Designing a minibinder against an actinomycete anti-sigma factor antagonist

The binder covers a largely helical surface of its target, an anti-sigma factor antagonist from Actinomycetes, where nonpolar side chains lie among charged and polar ones. The binder itself has 78 residues and two helices.

Target sequence: MRIERSTRGTVLVVALRGELDGAVASEVHDELDGLVAGGGGGVALDLGGMTYVSSAGLRFLLLVHHHARRRGVRLALAGVRPDVHEVMAATGFIDAFVVADSVDDAVEALVR

Starting binder: SPEEEAEIVLEELLIFLYRLDKKESKLRREAKRKGMSKEEIRKLEREFIKSNAGLLRFLMKKFPELEEEEEEEEEEEQ

Backbone model:
Amino acid sequence: MRIERSTRGTVLVVALRGELDGAVASEVHDELDGLVAGGGGGVALDLGGMTYVSSAGLRFLLLVHHHARRRGVRLALAGVRPDVHEVMAATGFIDAFVVADSVDDAVEALVR
Amino acid sequence: SPEEEAEIVLEELLIFLYRLDKKESKLRREAKRKGMSKEEIRKLEREFIKSNAGLLRFLMKKFPELEEEEEEEEEEEQ
């Protein structure tokens, strides 16, 4: 799992690449939580490179959502792949997040 | 309070996901023992989450509180 960061205007874009499972989720938690705290114009999580998510990965996404909300940081998910999307839809995660088809769409949602 | 209720729902979700992770680990170990490939194991794990998603989906409907519950006065003209 790799984390890549960039900026689109005031929006921080954080790309997750690889598999989001228990071991990886634990290792990246503090890094991503710190990035969310710094997202003044909102944070777009680019999940276009995320090939798999486990229950532990879902738990991690939930914690990121919670921490963003506590800090008043808007959060959007972008580019969720079909297989991952199917899991997120079945579990209700799709309805809990702002989800966009692309990073561009996610940024537009965050800026209004 | 709405804030206390949201924390309770979050805790329930985290516990439920932890329990699913334990079952996933057991399933993964059994699949590896049977000689399944990594891709086959990931497909199996995906179907496991989907078939056990009912309660999780119910709790998730309660979790996403996007409304502000602030005791602070926000708008101040002048």
């Amino acid at each position: 799992m790799r984390i890549e960061r960039s900026t689109r205007g005031t929006v921080l874009v954080v790309a997750l690449r690889g598999e989001l499972d228990g071991a990886v989720a634990s290792e990246v938690h503090d890094e991503l939580d710190g990035l969310v705290a710094g997202g003044g114009g909102g944070v777009a999580l680019d999940l276009g490179g995320m090939t798999y998510v486990s229950s532990a990965g879902l738990r991690f996404l939930l914690l990121v959502h919670h921490h963003a909300r506590r800090r008043g940081v808007r959060l959007a998910l972008a580019g969720v792949r079909p297989d991952v999307h199917e899991v997120m839809a079945a579990t209700g995660f799709i309805d809990a997040f702002v989800v966009a088809d692309s990073v561009d769409d996610a940024v537009e949602a965050l800026v209004r | 309070s709405p804030e206390e209720e949201a924390e309770i729902v979050l805790e329930e979700l985290l516990i439920f996901l932890y329990r699913l992770d334990k079952k996933e680990s057991k399933l993964r170990r059994e699949a590896k023992r049977k000689g399944m490939s990594k891709e086959e194991i990931r497909k199996l794990e995906r179907e496991f989450i989907k078939s056990n998603a009912g309660l999780l989906r119910f709790l998730m409907k309660k979790f996403p509180e996007l409304e502000e519950e602030e005791e602070e006065e926000e708008e101040e003209e002048q």

All structures and binding effects here come from calculation rather than experiment. Each trial modifies the incumbent, the best design so far, and its substitutions are carried forward only if they improve on it.

Trial 1 makes Arg57Lys and Glu71Asp, both in helix 2, and the predicted effect is neutral. Binder Arg57 hydrogen-bonds to the backbone of target Ala90 and rests on Thr91. Lysine gives up that bond but lies against target Thr91 and Gly92. Neither acid at position 71 makes a lasting contact.

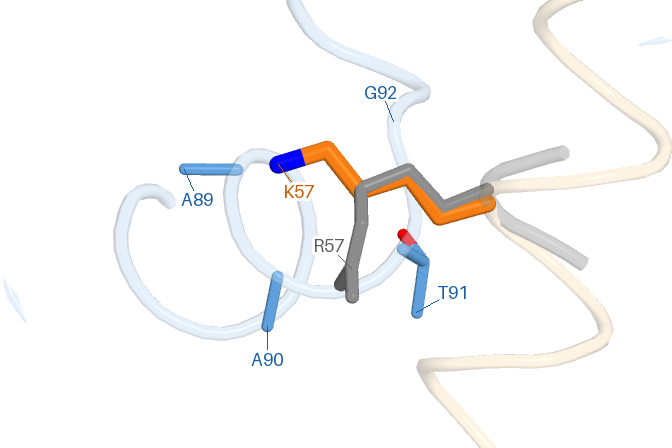
Arg57Lys beside target Ala89, Ala90, Thr91 and Gly92, with the old side chain gray, the new one orange and target residues blue. Throughout, dashed lines are the polar contacts of just the one model drawn; only those that persist from model to model count as bonds in the text.

Trial 2, Tyr18Asp with Leu20Asn in helix 1, outperforms the incumbent in silico, and both are kept. Tyr18 has no steady partner and its replacement only grazes target Arg59, while position 20 brushes target Ser55 before and after. Elsewhere, binder Arg42 gains a salt bridge to target Asp21 and binder Ile49 leaves target Val87. Polar residues may suit these marginal positions, but the contacts offer no clear explanation.

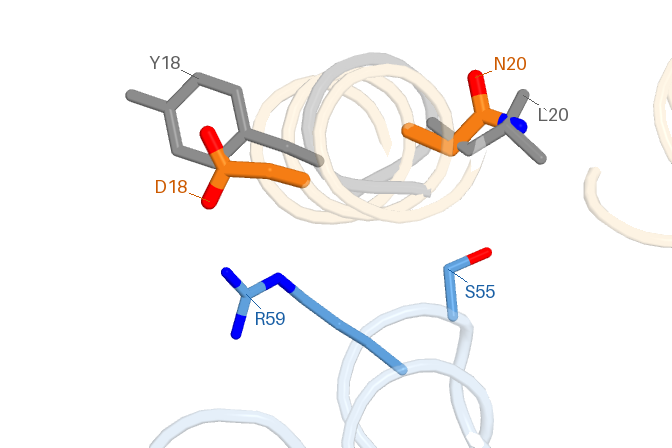
Tyr18Asp and Leu20Asn with target Ser55 and Arg59.

Trial 3 pairs Lys50Phe with Arg57Lys and ties in silico. In helix 2, phenylalanine trades a salt bridge to target Glu86 for packing across Glu86, Val87 and Ala90, while binder Arg46 takes over the bridge, perhaps compensating. Binder Lys57 again lacks the backbone hydrogen bond.

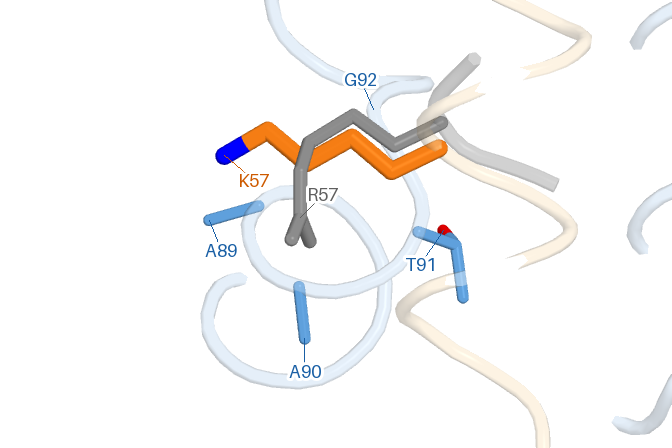
Arg57Lys near target Ala89, Ala90, Thr91 and Gly92.

In trial 4, Arg46Ala and Arg57His leave the prediction about the same. Shortening position 46 in helix 2 removes most of its contact with target Val87, which binder Ile49 now covers. The histidine hydrogen-bonds to the backbone of target Ala90 and Gly92, apparently an adequate stand-in for arginine.

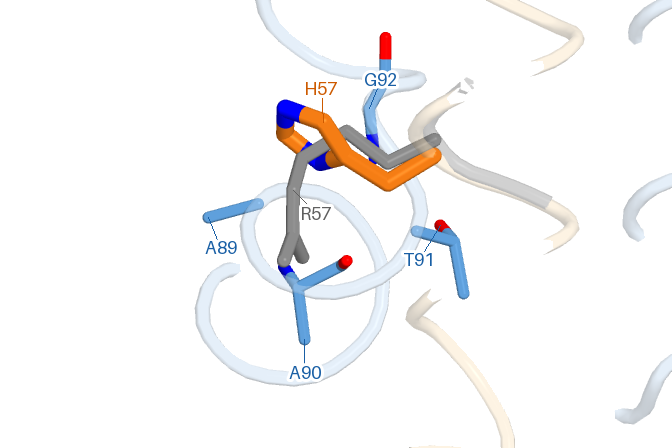
Arg57His with target Ala89, Ala90, Thr91 and Gly92.

Trial 5 introduces Lys50Leu and Glu65Lys, with no clear predicted effect. The leucine meets target Val87, and binder Arg46 again inherits the bridge to target Glu86. Further along helix 2, position 65 exchanges hydrogen bonds with target His66 and Arg69 for contact with Asp95.

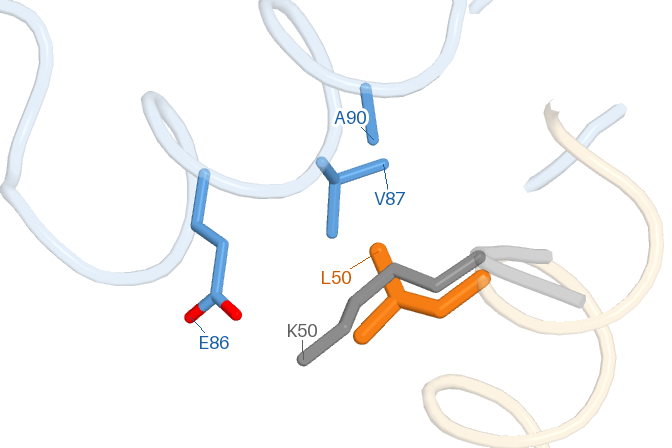
Lys50Leu beside target Glu86, Val87 and Ala90.

Trial 6, Glu7Gln with Glu65Ile, is level with the incumbent in silico. Position 7 in helix 1 only skims target His66, whether acid or amide. The isoleucine holds no target contact, suggesting that the hydrogen bonds of binder Glu65 are dispensable.

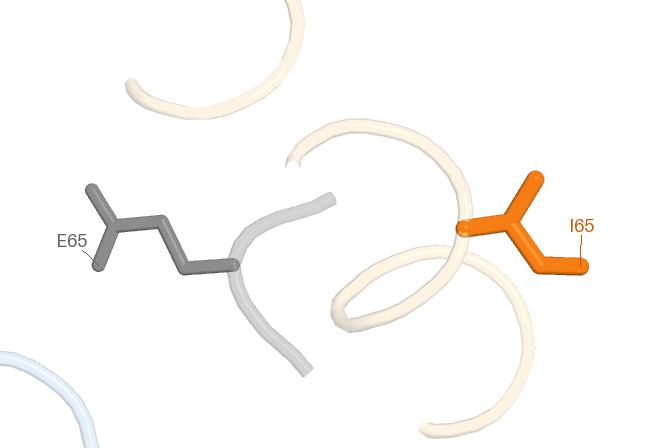
Glu65Ile, with the old binder laid onto the new pose and no target residue near enough to draw.

Trial 7 makes Phe63Val and Glu65Ser, and the predicted effect is neutral. In helix 2, the smaller valine loses the ring's contact with target Leu62, although binder Leu14 now reaches that residue. The serine bonds to the backbone of target Asp95, and binder Pro64 engages target His65 and Arg69, so the contacts seem to be redistributed.

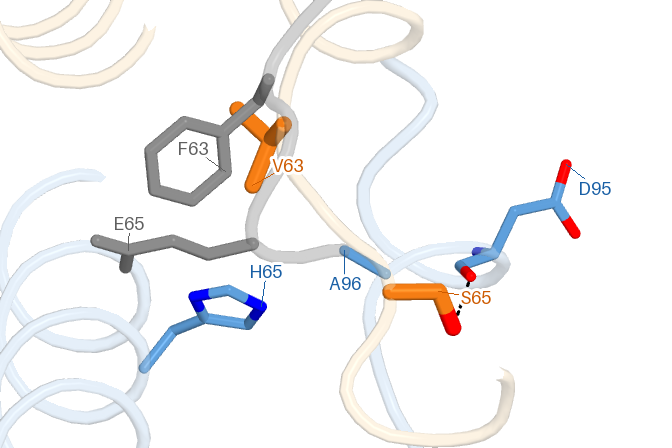
Phe63Val and Glu65Ser near target His65, Asp95 and Ala96, with the old binder laid onto the new pose.

Glu65Thr and Glu68His, in trial 8, make little computed difference. Threonine rests on target Ala96 in place of bonding to His66 and Arg69, and position 68 loses a faint contact with target Asp95. Binder position 65 appears indifferent to quite varied chemistry.

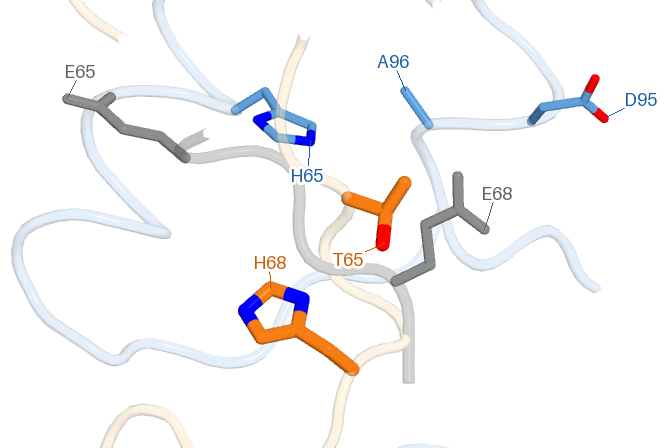
Glu65Thr and Glu68His near target His65, Asp95 and Ala96, with the old binder superposed on the new pose.

Trial 9 combines Leu14Trp and Asn20His and underperforms by a wide margin in silico. Tryptophan lies against target Arg59 and Leu63, just as leucine does. The histidine adds a hydrogen bond to target Ser55, and binder Asp18 gains a salt bridge to target Arg59, so the contacts do not explain the loss. Added bulk may seat helix 1 poorly, but either substitution could be responsible.

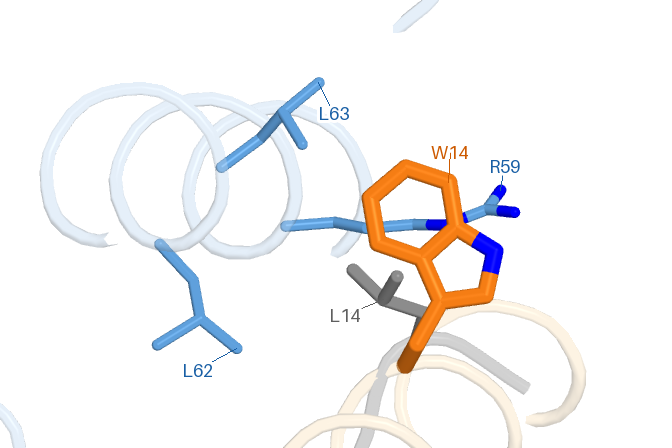
Leu14Trp with target Arg59, Leu62 and Leu63.

For trial 10, Leu17Tyr with Arg57Ser, the predicted effect is strongly negative. Leu17 in helix 1 sits against target Ser55, Leu58 and Arg59. Tyrosine reaches further, to target Leu62, Thr91 and Phe93, and hydrogen-bonds to Thr91. Meanwhile binder Leu56 loses target Thr91 and Phe93, and the serine keeps none of arginine's contacts. The ring may be displacing helix 2, though its effect cannot be separated from the serine's.

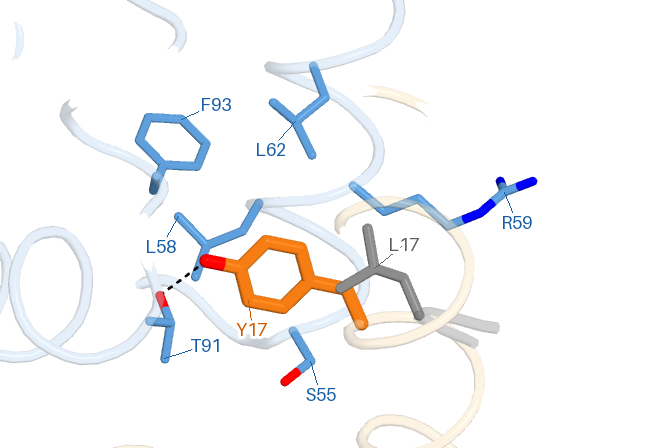
Leu17Tyr among target Ser55, Leu58, Arg59, Leu62, Thr91 and Phe93.

Trial 11 brings Leu17Arg and Phe63Leu, and heavily underperforms in silico. The arginine keeps target Leu58 and Arg59 but loses Ser55, and the new leucine scarcely reaches target Leu62. Since valine is tolerated at binder position 63, the likelier cause is Arg17, which places a positive charge against a leucine and another arginine.

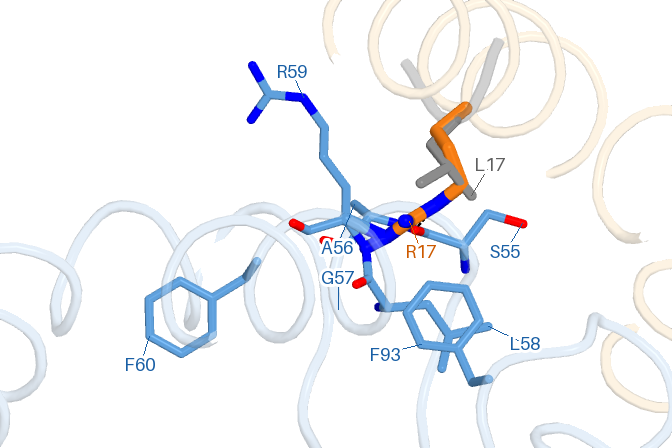
Leu17Arg with target Ser55 through Phe60, and Phe93.

Trial 12 makes Glu3Tyr and Pro64Leu; the predicted effect is positive, and this design becomes the incumbent. Neither old residue has a steady partner. Now Tyr3, early in helix 1, lies against target Arg70, and Leu64 in helix 2 meets target Asp95 and Ala96. Binder Leu14 also gains target Leu62, and binder Asp18 forms a salt bridge with target Arg59. Aromatic rings pack well on arginine, and removing proline may steady the helix, but the credit belongs to the pair.

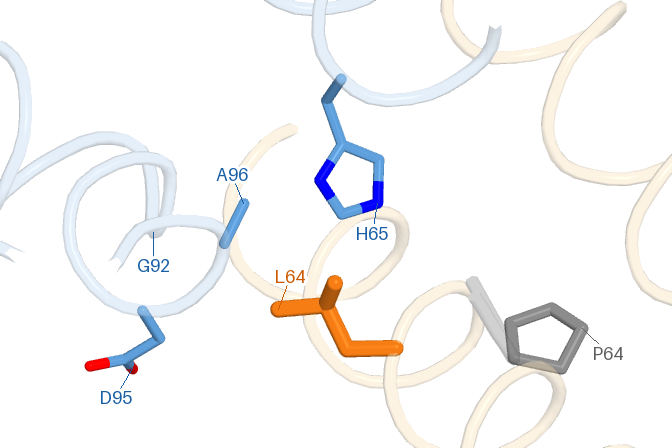
Pro64Leu beside target His65, Gly92, Asp95 and Ala96.

Trial 13, Lys38Arg with Glu71Lys, matches the new incumbent in silico. Arginine preserves the salt bridge from helix 2 to target Glu19. Reversing the charge at position 71 breaks a bridge to target Arg69, which seems to contribute little.

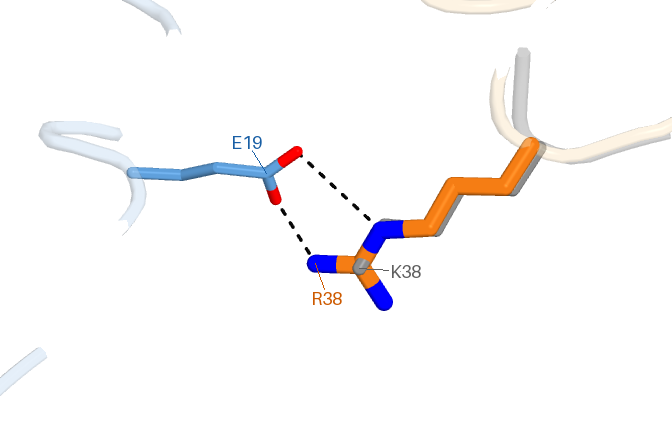
Lys38Arg with target Glu19.

In trial 14, Arg33Ala and Arg46Thr have a neutral predicted effect. Position 33 in helix 1 stays clear of the target. Threonine gives up arginine's packing on target Asp83 and Val87 and only brushes Tyr52 and Val87, again suggesting that position 46 needs no long side chain.

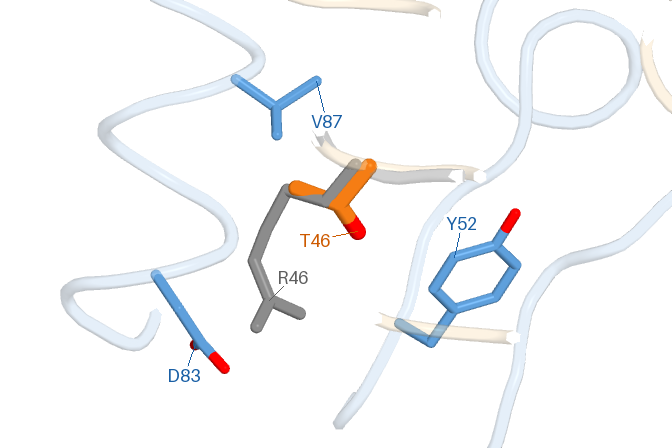
Arg46Thr near target Tyr52, Asp83 and Val87.

Trial 15 tests Ala53Asn and Leu64Gln, and the prediction hardly moves. Asparagine loosens the contact of helix 2 with target Ala90 and Thr91, while glutamine stays on target Asp95 and bonds to its backbone. Position 64 therefore seems not to require a hydrophobic residue. Binder Asp18 loses its bridge to target Arg59 without evident net cost.

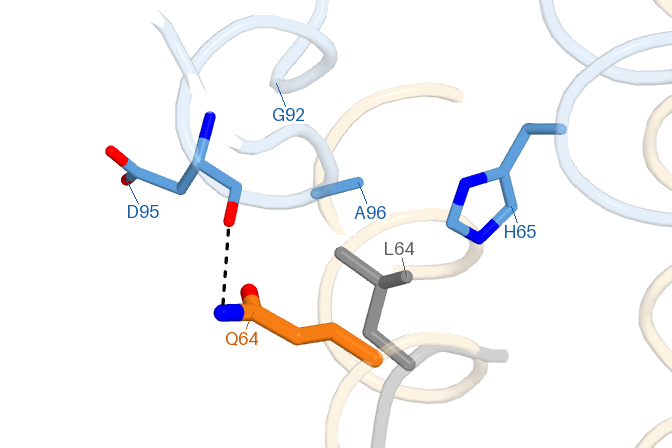
Leu64Gln beside target His65, Gly92, Asp95 and Ala96.

With Leu14Gln and Arg57Leu, trial 16 comes out even in silico. Glutamine surrenders target Leu62 and Leu63 but hydrogen-bonds to Arg59, plausibly a fair exchange. The leucine keeps target Thr91 without the backbone bond to Ala90.

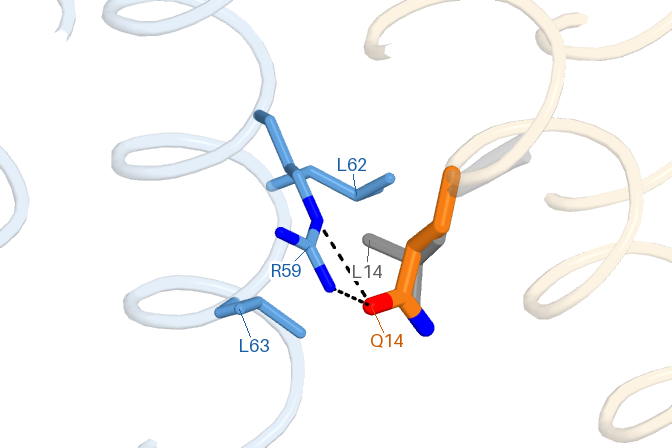
Leu14Gln with target Arg59, Leu62 and Leu63.

The best design is that of trial 12, carrying Glu3Tyr, Tyr18Asp, Leu20Asn and Pro64Leu. It far outperforms the start in silico, and its interface is predicted with confidence.

Final binder: SPYEEAEIVLEELLIFLDRNDKKESKLRREAKRKGMSKEEIRKLEREFIKSNAGLLRFLMKKFLELEEEEEEEEEEEQ

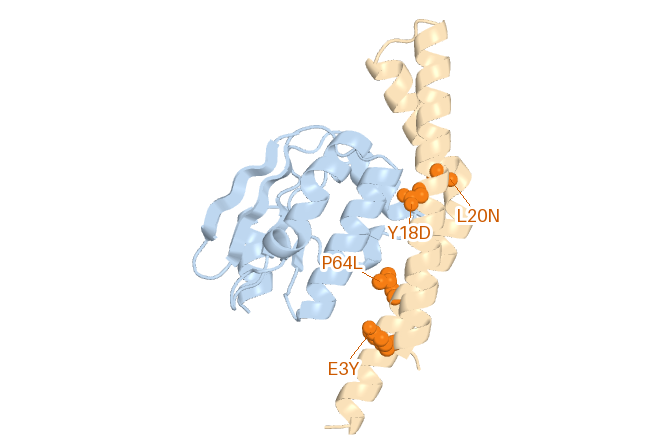
The final complex, target pale blue and binder pale orange, with side chains that differ from the start as orange spheres.

The predictions favor a nonpolar core in which binder Leu10, Leu13, Leu14, Leu17, Leu56 and Met60 cover target Leu58, Arg59, Leu62, Leu63, Thr91 and Phe93. Of these binder positions only 14 and 17 are probed: leucine looks best at 17, and 14 accepts leucine or glutamine. Around the core, binder Glu24 and Glu45 hydrogen-bond to target Ser55 and Tyr52 respectively, and basic residues at 38 and 42 pair with target Glu19.

At the binder's margins, the predictions favor small polar residues at 18 and 20, and tyrosine at 3 together with a replacement for proline at 64, each supported only as a pair. Positions 46, 50, 57 and 65 accept several chemistries. The changes to avoid are tryptophan at 14 and tyrosine or arginine at 17. Each comes with a second substitution, but together they suggest that extra bulk where helix 1 meets target Arg59 weakens predicted binding.